# A nanobody against a cupin-domain protein from Polynucleobacter asymbioticus

The target is a Cupin 2 conserved barrel domain-containing protein, and the binder is a nanobody.

Target sequence: MRCIRLWTDAEGISRFEEGRIALKDGGTVNFLSDKFSTKSISFAETKAGESLQWHNAPAKQFVITLRGTLDFWNKVDEHVVITPGDILLAEDVTGPGHSWKLIGDDPWRRAYVILETDGDLAFIKN

Starting nanobody, numbered sequentially from its first residue: QVQLVESGGGLVQAGGSLRLSCAASGSISSLNQMGWYRQAPGKQRELVATINTDGDTFYADSVKGRFTISRDNAKNTVYLQMNSLKPEDTAVYYCRHLNYYGPYAVEYWGQGTQVTVSS

A model of the two together, with the target as the first chain:
């Protein structure tokens, strides 16, 4: 499960870190994560062709993309592409933040999971 | 529903100064961002400056050292002090307000105010 960690560095710049959700051997046919306490889950859909420039993550959260392809970028023009099934661990709650735009004709359908625990416990960098 | 009213635009000589104001009213979230964008004829709208509720600021490279963003949280008003103006700063300046509602960011735009810098 691909996971991009989005965080604010010491200079206040949003950074992207490629990784995955930590999964452990669950015995028979399953690979399982640890359980994490959450404050809420919610869902959103944004029309195709939309974008949002320069904003922070409003809270530390998972953003789970179910449909749509997005180009995300930071102030220093580093880019990542998010596709369906990708997880964004959004932790850049300070600084100028990041921007995104939808690519192609699909809407962006996603779930937001606001975390009570440290989301970095779920993340393994590549 | 947020309404934005910009003011302070006008005609100014190169090297001069202007102060833009934008008052937000309506359903203002406790966590929000206010900012200024500008659009010159034939160009895309570009970021000028942002300021978060806690006072954290960000500036586009083209305006650093010349422009200062500030806010009055009690009035939900953002200001842009523009010093050392250049003809290249000529544009319509738009106020942008982001309300943060839990995981969501919802943006609102003002109608814009014209800034014209003569050589």
């Amino acid at each position: 499960m691909r996971c991009i960690r989005l965080w604010t560095d010491a200079e206040g710049i949003s950074r992207f870190e490629e990784g995955r959700i930590a999964l452990k051997d669950g015995g028979t046919v399953n690979f399982l994560s640890d359980k994490f306490s959450t404050k809420s889950i919610s869902f959103a859909e944004t029309k195709a062709g939309e974008s949002l420039q320069w904003h922070n993550a409003p809270a530390k959260q998972f953003v789970i993309t179910l449909r749509g392809t997005l180009d995300f970028w930071n102030k220093v023009d580093e880019h990542v592409v998010i596709t369906p099934g990708d997880i964004l661990l959004a932790e850049d709650v300070t600084g100028p933040g990041h921007s995104w735009k939808l690519i192609g004709d699909d809407p962006w359908r996603r779930a937001y999971v606001i975390l009570e625990t440290d989301g970095d416990l779920a993340f393994i960098k590549n | 529903q947020v309404q934005l009213v910009e003011s302070g635009g006008g005609l100014v000589q190169a090297g001069g100064s202007l102060r833009l104001s934008c008052a937000a009213s309506g359903s203002i979230s406790s966590l929000n961002q206010m900012g200024w964008y500008r659009q010159a004829p034939g160009k895309q709208r570009e970021l000028v400056a942002t300021i978060n509720t806690d006072g954290d600021t960000f500036y586009a490279d083209s305006v650093k050292g010349r422009f200062t963003i500030s806010r009055d949280n009690a009035k939900n008003t953002v200001y842009l002090q523009m010093n050392s103006l250049k003809p290249e700063d000529t544009a319509v300046y738009y106020c942008r307000h982001l309300n943060y509602y839990g995981p969501y960011a919802v943006e609102y735009w003002g109608q814009g105010t014209q800034v014209t810098v003569s050589s």

Every structure here, and every effect on binding, is a computed prediction and not a laboratory measurement.

## CDR3 at the target's strands and the Trp54 loop

Trial 1 makes the replacement Y104D in CDR3 of the starting design, which serves as the first current lead. Predicted binding is sharply reduced. In the lead, the binder's Tyr104 hydrogen-bonds to the target's Ser42 and to the backbone of Phe43, and its ring rests against Ala44 and Tyr112. With Asp104 the model settles on no reliable placement. A likely reason is that a small, charged side chain cannot replace the aromatic surface. The starting design remains the lead.

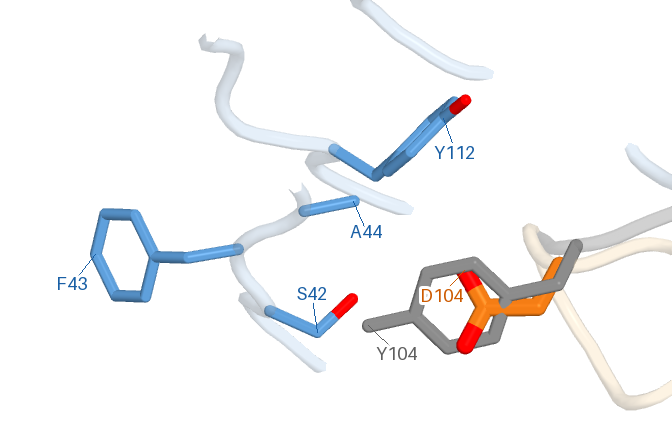
Y104D laid onto the earlier design's pose, near target residues Ser42, Phe43, Ala44 and Tyr112, with the old side chain gray, the new one orange and the target's residues blue. Throughout, dashed lines are the polar contacts of just the one model drawn; some don't hold up in repeat predictions, and the text doesn't count them.

Trial 2 tests Y100F, also in CDR3. The variant is inferior by the score, by a plain margin. The lead's Tyr100 hydrogen-bonds to the backbone of the target's Asn56 and sits against Pro58. Phenylalanine keeps the ring but has no hydroxyl, so it cannot make that hydrogen bond, which probably accounts for the loss. The variant has no trustworthy pose, so its own contacts cannot be read. The lead stays unchanged.

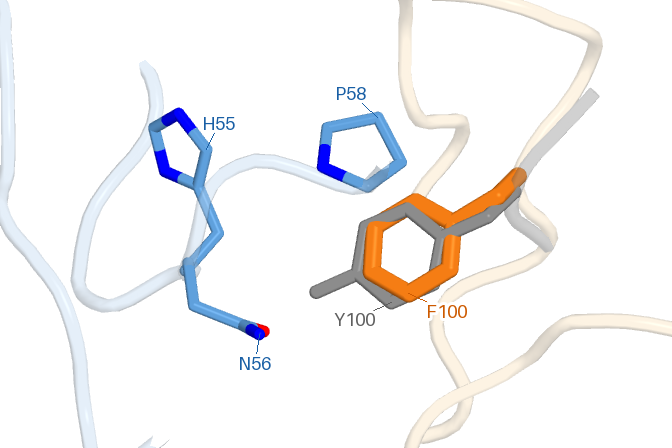
Y100F, shown with target residues His55, Asn56 and Pro58.

Trial 3 pairs two CDR3 replacements, L98W + A105F. The modelled interface deteriorates badly. In the lead, Leu98 lies against the target's His55, while Ala105 only grazes Leu52. Both replacements put a large aromatic ring where a smaller side chain was, and the added bulk may not fit. Without a dependable pose, the model cannot show which of the two does the harm. The lead is retained.

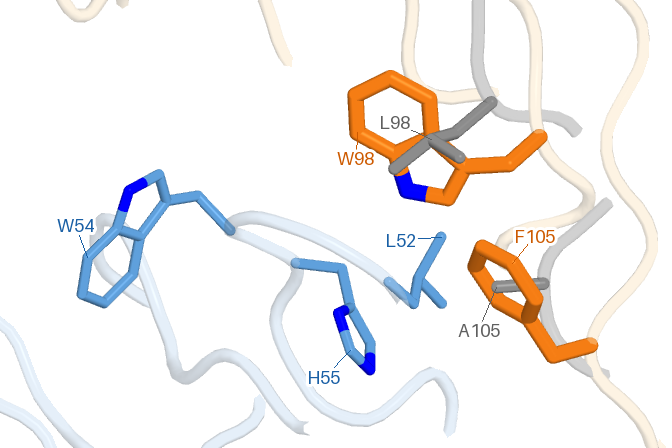
L98W + A105F, shown with target residues Leu52, Trp54 and His55.

## CDR2 at the target's Gly95 loop

Trial 4 turns to CDR2 with a single replacement, D56N. The predicted effect is strongly positive, and this variant becomes the current lead. The old Asp56 hydrogen-bonds to the backbone of the target's Gly95; the new Asn56 holds no lasting contact with the target. The contacts therefore do not explain the gain. Asparagine is close to aspartate in size but neutral, so removing a negative charge may be what helps.

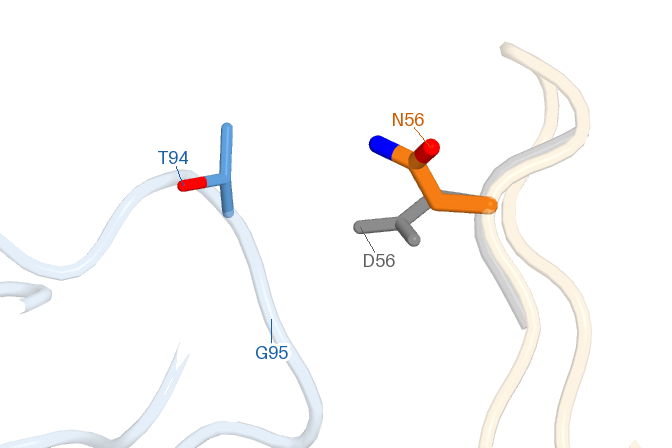
D56N, shown with target residues Thr94 and Gly95.

Trial 5 combines F58Y in CDR2 with A105G in CDR3. Predicted affinity is much lower, and the D56N design stays in the lead. There, Phe58 rests on the target's Lys75 and Pro96, and Ala105 lightly touches Leu52, His55 and Pro58. Tyrosine is still aromatic and differs from phenylalanine by one hydroxyl, whereas glycine has no side chain at all. The pair gives no pose worth interpreting, so the fault cannot be assigned to either replacement.

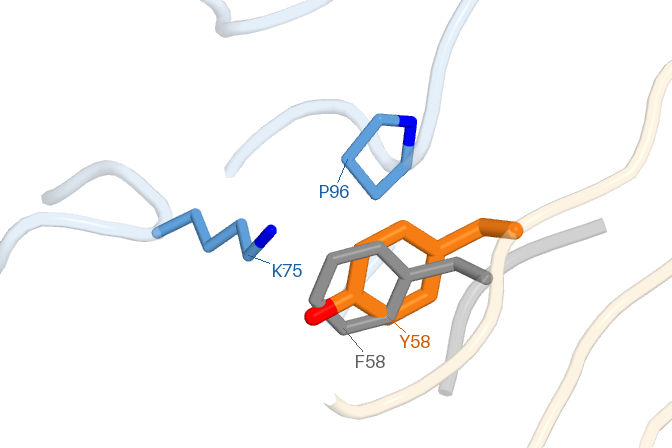
F58Y, shown with target residues Lys75 and Pro96.

## CDR3 from Arg96 to Glu107

Trial 6 joins R96L + G102I. It is inferior by the score, and by a wide margin. The lead's Arg96 side chain hydrogen-bonds to the backbone of the target's Gln53 and Trp54, something leucine cannot do. That loss probably matters, but Gly102, which brushes Pro58, Ala59 and Ile114, has also become a bulky isoleucine. The model finds no convincing arrangement, and the two effects stay tangled. The lead does not change.

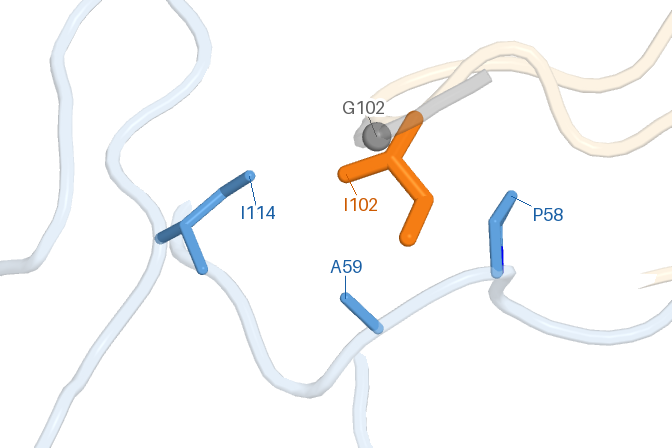
G102I, shown with target residues Pro58, Ala59 and Ile114.

Trial 7 makes F58Q + Y104M. Predicted binding is greatly reduced, this time with a pose that can be read. Gln58 touches the target's Gly95 and Pro96 but not Lys75. Met104 keeps Tyr112 but gives up the hydrogen bonds to Ser42 and the Phe43 backbone. Elsewhere, the binder's Leu47 loses Trp54, and Tyr100 loses its hydrogen bond to the Asn56 backbone. Fewer polar contacts may explain the drop, though neither replacement can be blamed alone. The D56N design still leads.

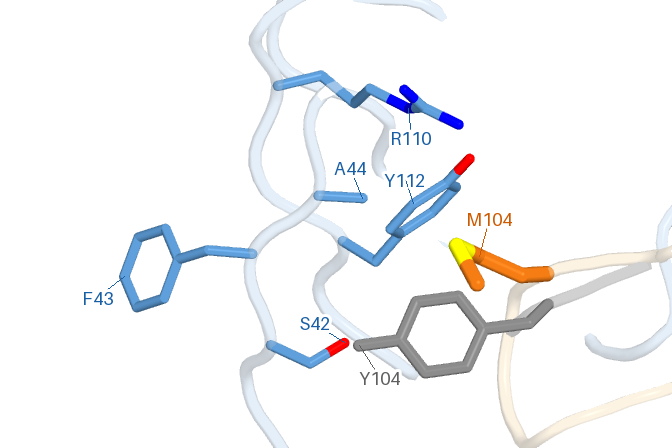
Y104M, shown with target residues Ser42, Phe43, Ala44, Arg110 and Tyr112.

Trial 8 tries Y100N + E107T. The predicted effect is strongly negative, and the lead holds. Tyr100 again supplies the hydrogen bond to the Asn56 backbone and the contact with Pro58, while Glu107 lies along the target's Leu52. Asparagine is polar but lacks the aromatic ring, which may be why it is a poor substitute. Threonine is shorter than glutamate. With no settled pose, their shares cannot be separated.

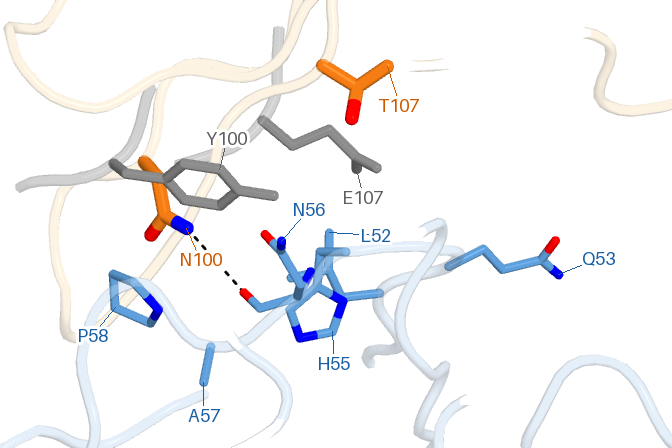
Y100N + E107T, shown with target residues Leu52, Gln53, His55, Asn56, Ala57 and Pro58.

## CDR3 at the target's Tyr112

Trial 9 replaces two neighbors, P103G + Y104A. The modelled interface improves plainly, and this design becomes the current lead. Pro103 had contacted the target's Tyr112 and Ile114, with a backbone hydrogen bond to Gln61; Gly103 makes only light contacts. Ala104 keeps Tyr112 but loses the hydrogen bonds to Ser42 and Phe43. In CDR2, the binder's Asn56 now meets Thr94, and Phe58 trades Lys75 for Gly95. The binder's Gln33 also gains a hydrogen bond to the target's Asn56, while Tyr37 leaves Trp54. Two smaller side chains may let the surfaces settle together better, but the pair cannot be split.

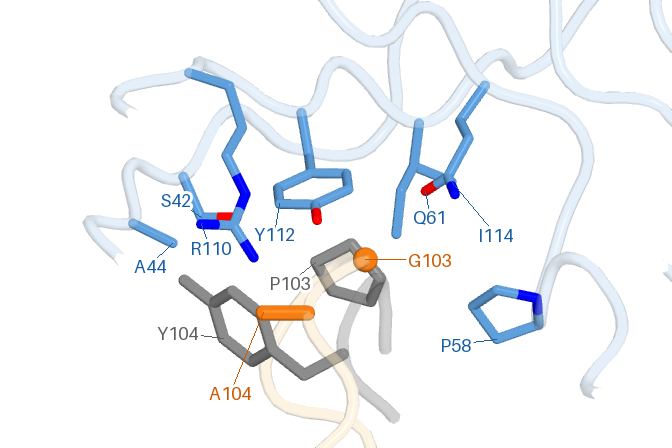
P103G + Y104A, shown with target residues Ser42, Ala44, Pro58, Gln61, Arg110, Tyr112 and Ile114.

Trial 10 makes A104F in this new lead. Predicted binding is reduced, clearly though not drastically. Phe104 touches Ala44 and Arg110 as well as Tyr112, which was alanine's only partner. More contact does not bring a better score here, perhaps because the larger ring is harder to accommodate. The lead keeps Ala104.

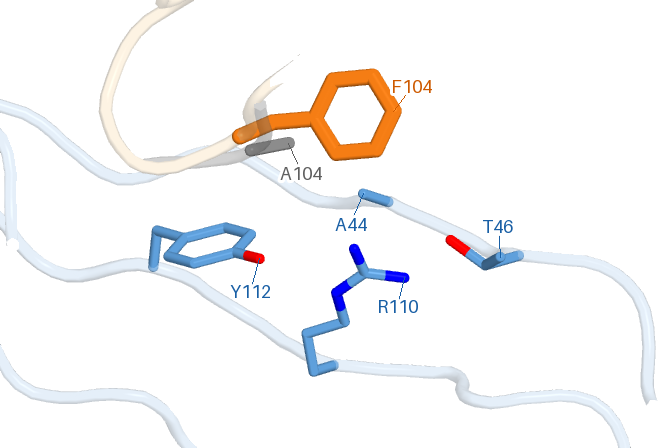
A104F, shown with target residues Ala44, Thr46, Arg110 and Tyr112.

Trial 11 combines N56E in CDR2 with A104Y in CDR3. Predicted affinity is far lower. Glu56 still rests on the target's Thr94 and Tyr104 on Tyr112, and the backbone of Gly103 gains a hydrogen bond to Gln61; Phe58 loses Gly95. The direct contacts do not account for so large a fall. The return of a negative charge at position 56 may contribute, as may the bulk at 104. The lead is unchanged.

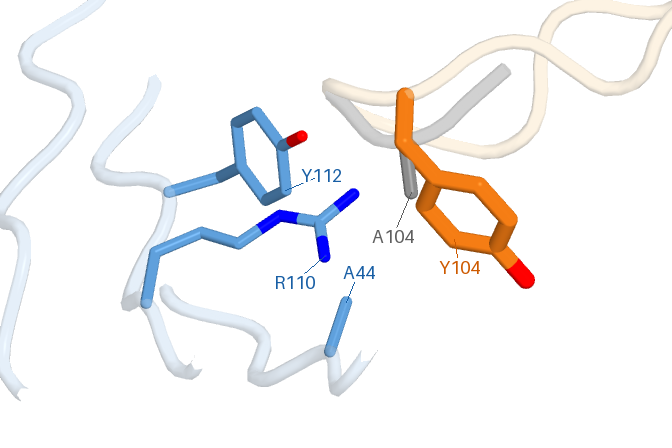
A104Y, shown with target residues Ala44, Arg110 and Tyr112.

## CDR3 at Gly102 and Gly103

Trial 12 tests G102Y by itself. The variant is far inferior by the score. Gly102 only skims the target's Ser42, Pro58 and Ile114. Tyr102 does more, contacting Ser42 and hydrogen-bonding to it through its backbone, but Tyr100 loses its hydrogen bond to the Asn56 backbone. The large side chain probably costs more than it brings. Gly102 stays in the lead.

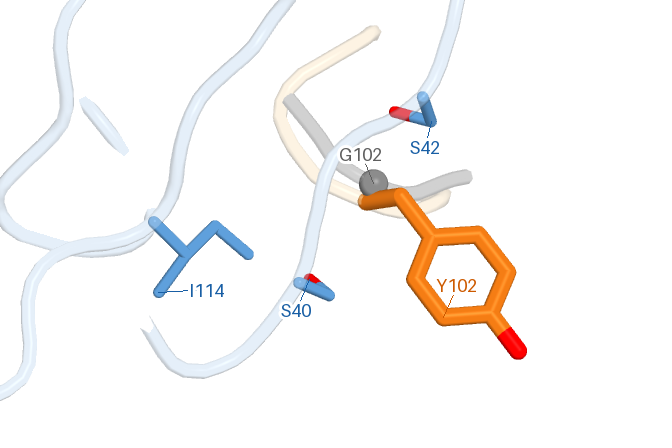
G102Y, shown with target residues Ser40, Ser42 and Ile114.

Trial 13 pairs Y100R + G102I. The modelled interface worsens greatly, with no pose firm enough to interpret. Arginine can hydrogen-bond, but it is charged and lacks tyrosine's ring, so it may suit the site at Asn56 and Pro58 poorly. Isoleucine adds bulk in place of glycine, and the design does not show which change weighs more. The lead stands.

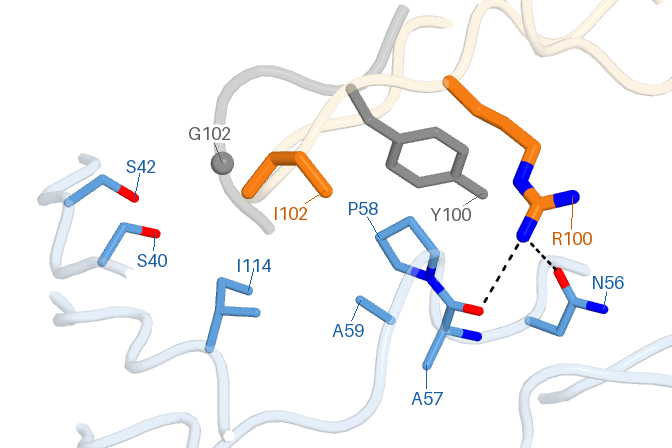
Y100R + G102I, shown with target residues Ser40, Ser42, Asn56, Ala57, Pro58, Ala59 and Ile114.

Trial 14 makes G103S + A104Y. The predicted effect is strongly negative, despite new contacts. Ser103 hydrogen-bonds to the target's Gln61 through both backbone and side chain and reaches Tyr112, which Tyr104 also touches. In CDR2, Asn56 loses Thr94, and Phe58 swaps Gly95 for Lys75. Local gains thus come with a disturbed CDR2, a possible but unproven reason for the result. The lead is kept.

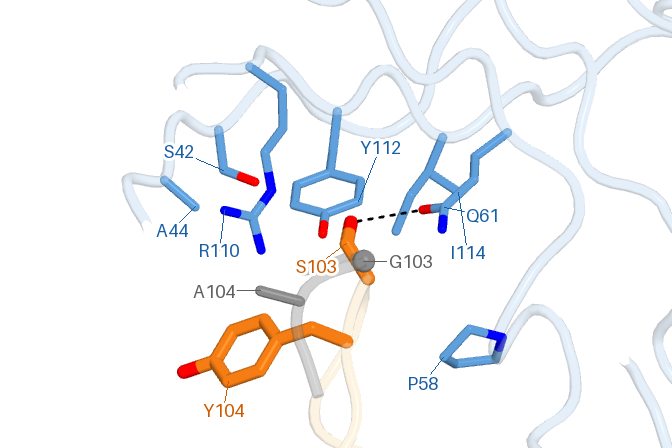
G103S + A104Y, shown with target residues Ser42, Ala44, Pro58, Gln61, Arg110, Tyr112 and Ile114.

Trial 15 tries G102T + E107L. Predicted binding is lower by a plain margin. Thr102 gains a backbone hydrogen bond to Ser42, and Leu107 still rests on the target's Leu52. Arg96, however, loses its hydrogen bond to the Gln53 backbone, which may be part of the cost. Neither replacement is isolated, and the lead carries on.

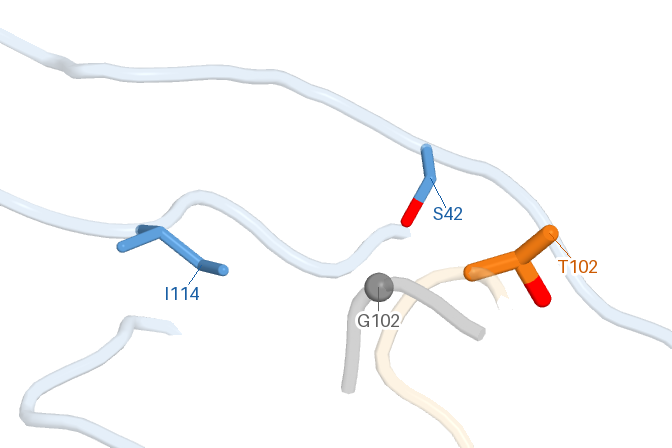
G102T, shown with target residues Ser42 and Ile114.

## CDR2 and CDR3 together

Trial 16 joins F58Y in CDR2 with A105P in CDR3. The design is superior by the score, plainly so, and takes over as the current lead. Tyr58 preserves the contacts with the target's Gly95 and Pro96. Pro105 rests firmly on Leu52, which Ala105 had merely grazed. That extra nonpolar contact may help, but the gain belongs to the pair.

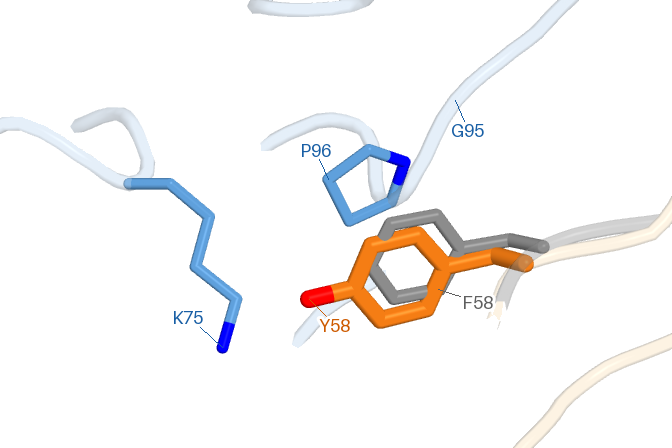
F58Y, shown with target residues Lys75, Gly95 and Pro96.

Trial 17 makes Y100L + A104V. Predicted affinity falls steeply. Leu100 still meets Pro58 but, being nonpolar, cannot hydrogen-bond to the Asn56 backbone. Val104 adds Ala44 to its contact with Tyr112, and Leu98 gains His55, while Leu47 loses Trp54. The missing hydrogen bond is a reasonable suspect, though Val104 may share the blame. The lead is not replaced.

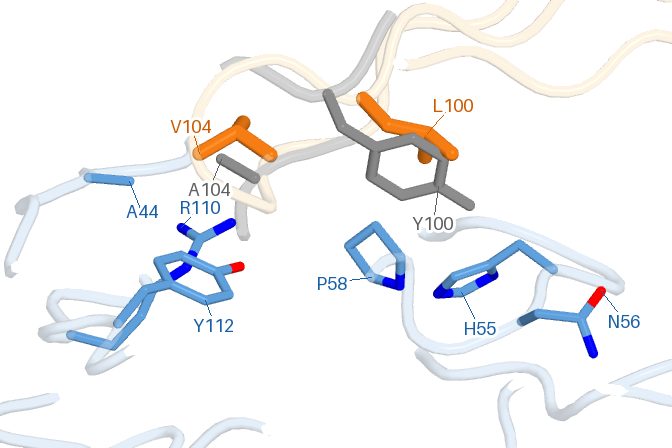
Y100L + A104V, shown with target residues Ala44, His55, Asn56, Pro58, Arg110 and Tyr112.

The best design is therefore the one from trial 16, carrying D56N, F58Y, P103G, Y104A and A105P. It is predicted to be far superior to the start, with a confidently modelled interface.

Final nanobody: QVQLVESGGGLVQAGGSLRLSCAASGSISSLNQMGWYRQAPGKQRELVATINTDGNTYYADSVKGRFTISRDNAKNTVYLQMNSLKPEDTAVYYCRHLNYYGGAPVEYWGQGTQVTVSS

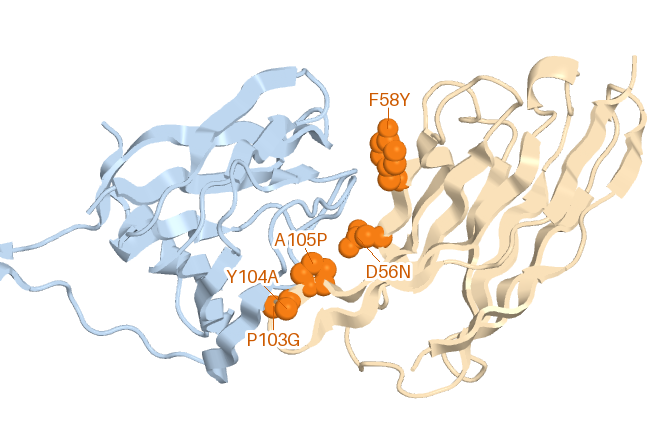
The whole final complex, with the target pale blue, the binder pale orange and the side chains that differ from the start as orange spheres.

## What this target wants from a binder

The predictions favor a tyrosine at position 100, whose side chain both hydrogen-bonds to the target's Asn56 backbone and rests on Pro58. Phenylalanine alone is worse, and asparagine, arginine and leucine all appear in losing pairs. Arg96 seems worth keeping for its hydrogen bonds to the backbone of Gln53 and Trp54, though its only replacement came with another.

In CDR2, position 56 favors a neutral asparagine over aspartate; glutamate also fares badly, but alongside A104Y. Position 58 accepts an aromatic side chain against Gly95 and Pro96. Tyrosine there appears in both a losing and a winning pair, so its own value is open.

In CDR3, small residues at 103 and 104 are favored together. Once Gly103 is present, phenylalanine at 104 is worse than alanine, and tyrosine and valine fare no better in pairs. Gly102 is best left alone: tyrosine there is harmful by itself, and isoleucine and threonine appear only in losing pairs. Near Leu52, proline at 105 is promising but untested alone, and Glu107 has no proven better substitute.

The main things to avoid are a negative charge at 56, bulk at 102 or 104, and the loss of Tyr100's hydrogen bond. Added contacts are no guarantee, since several variants gain them and still score worse.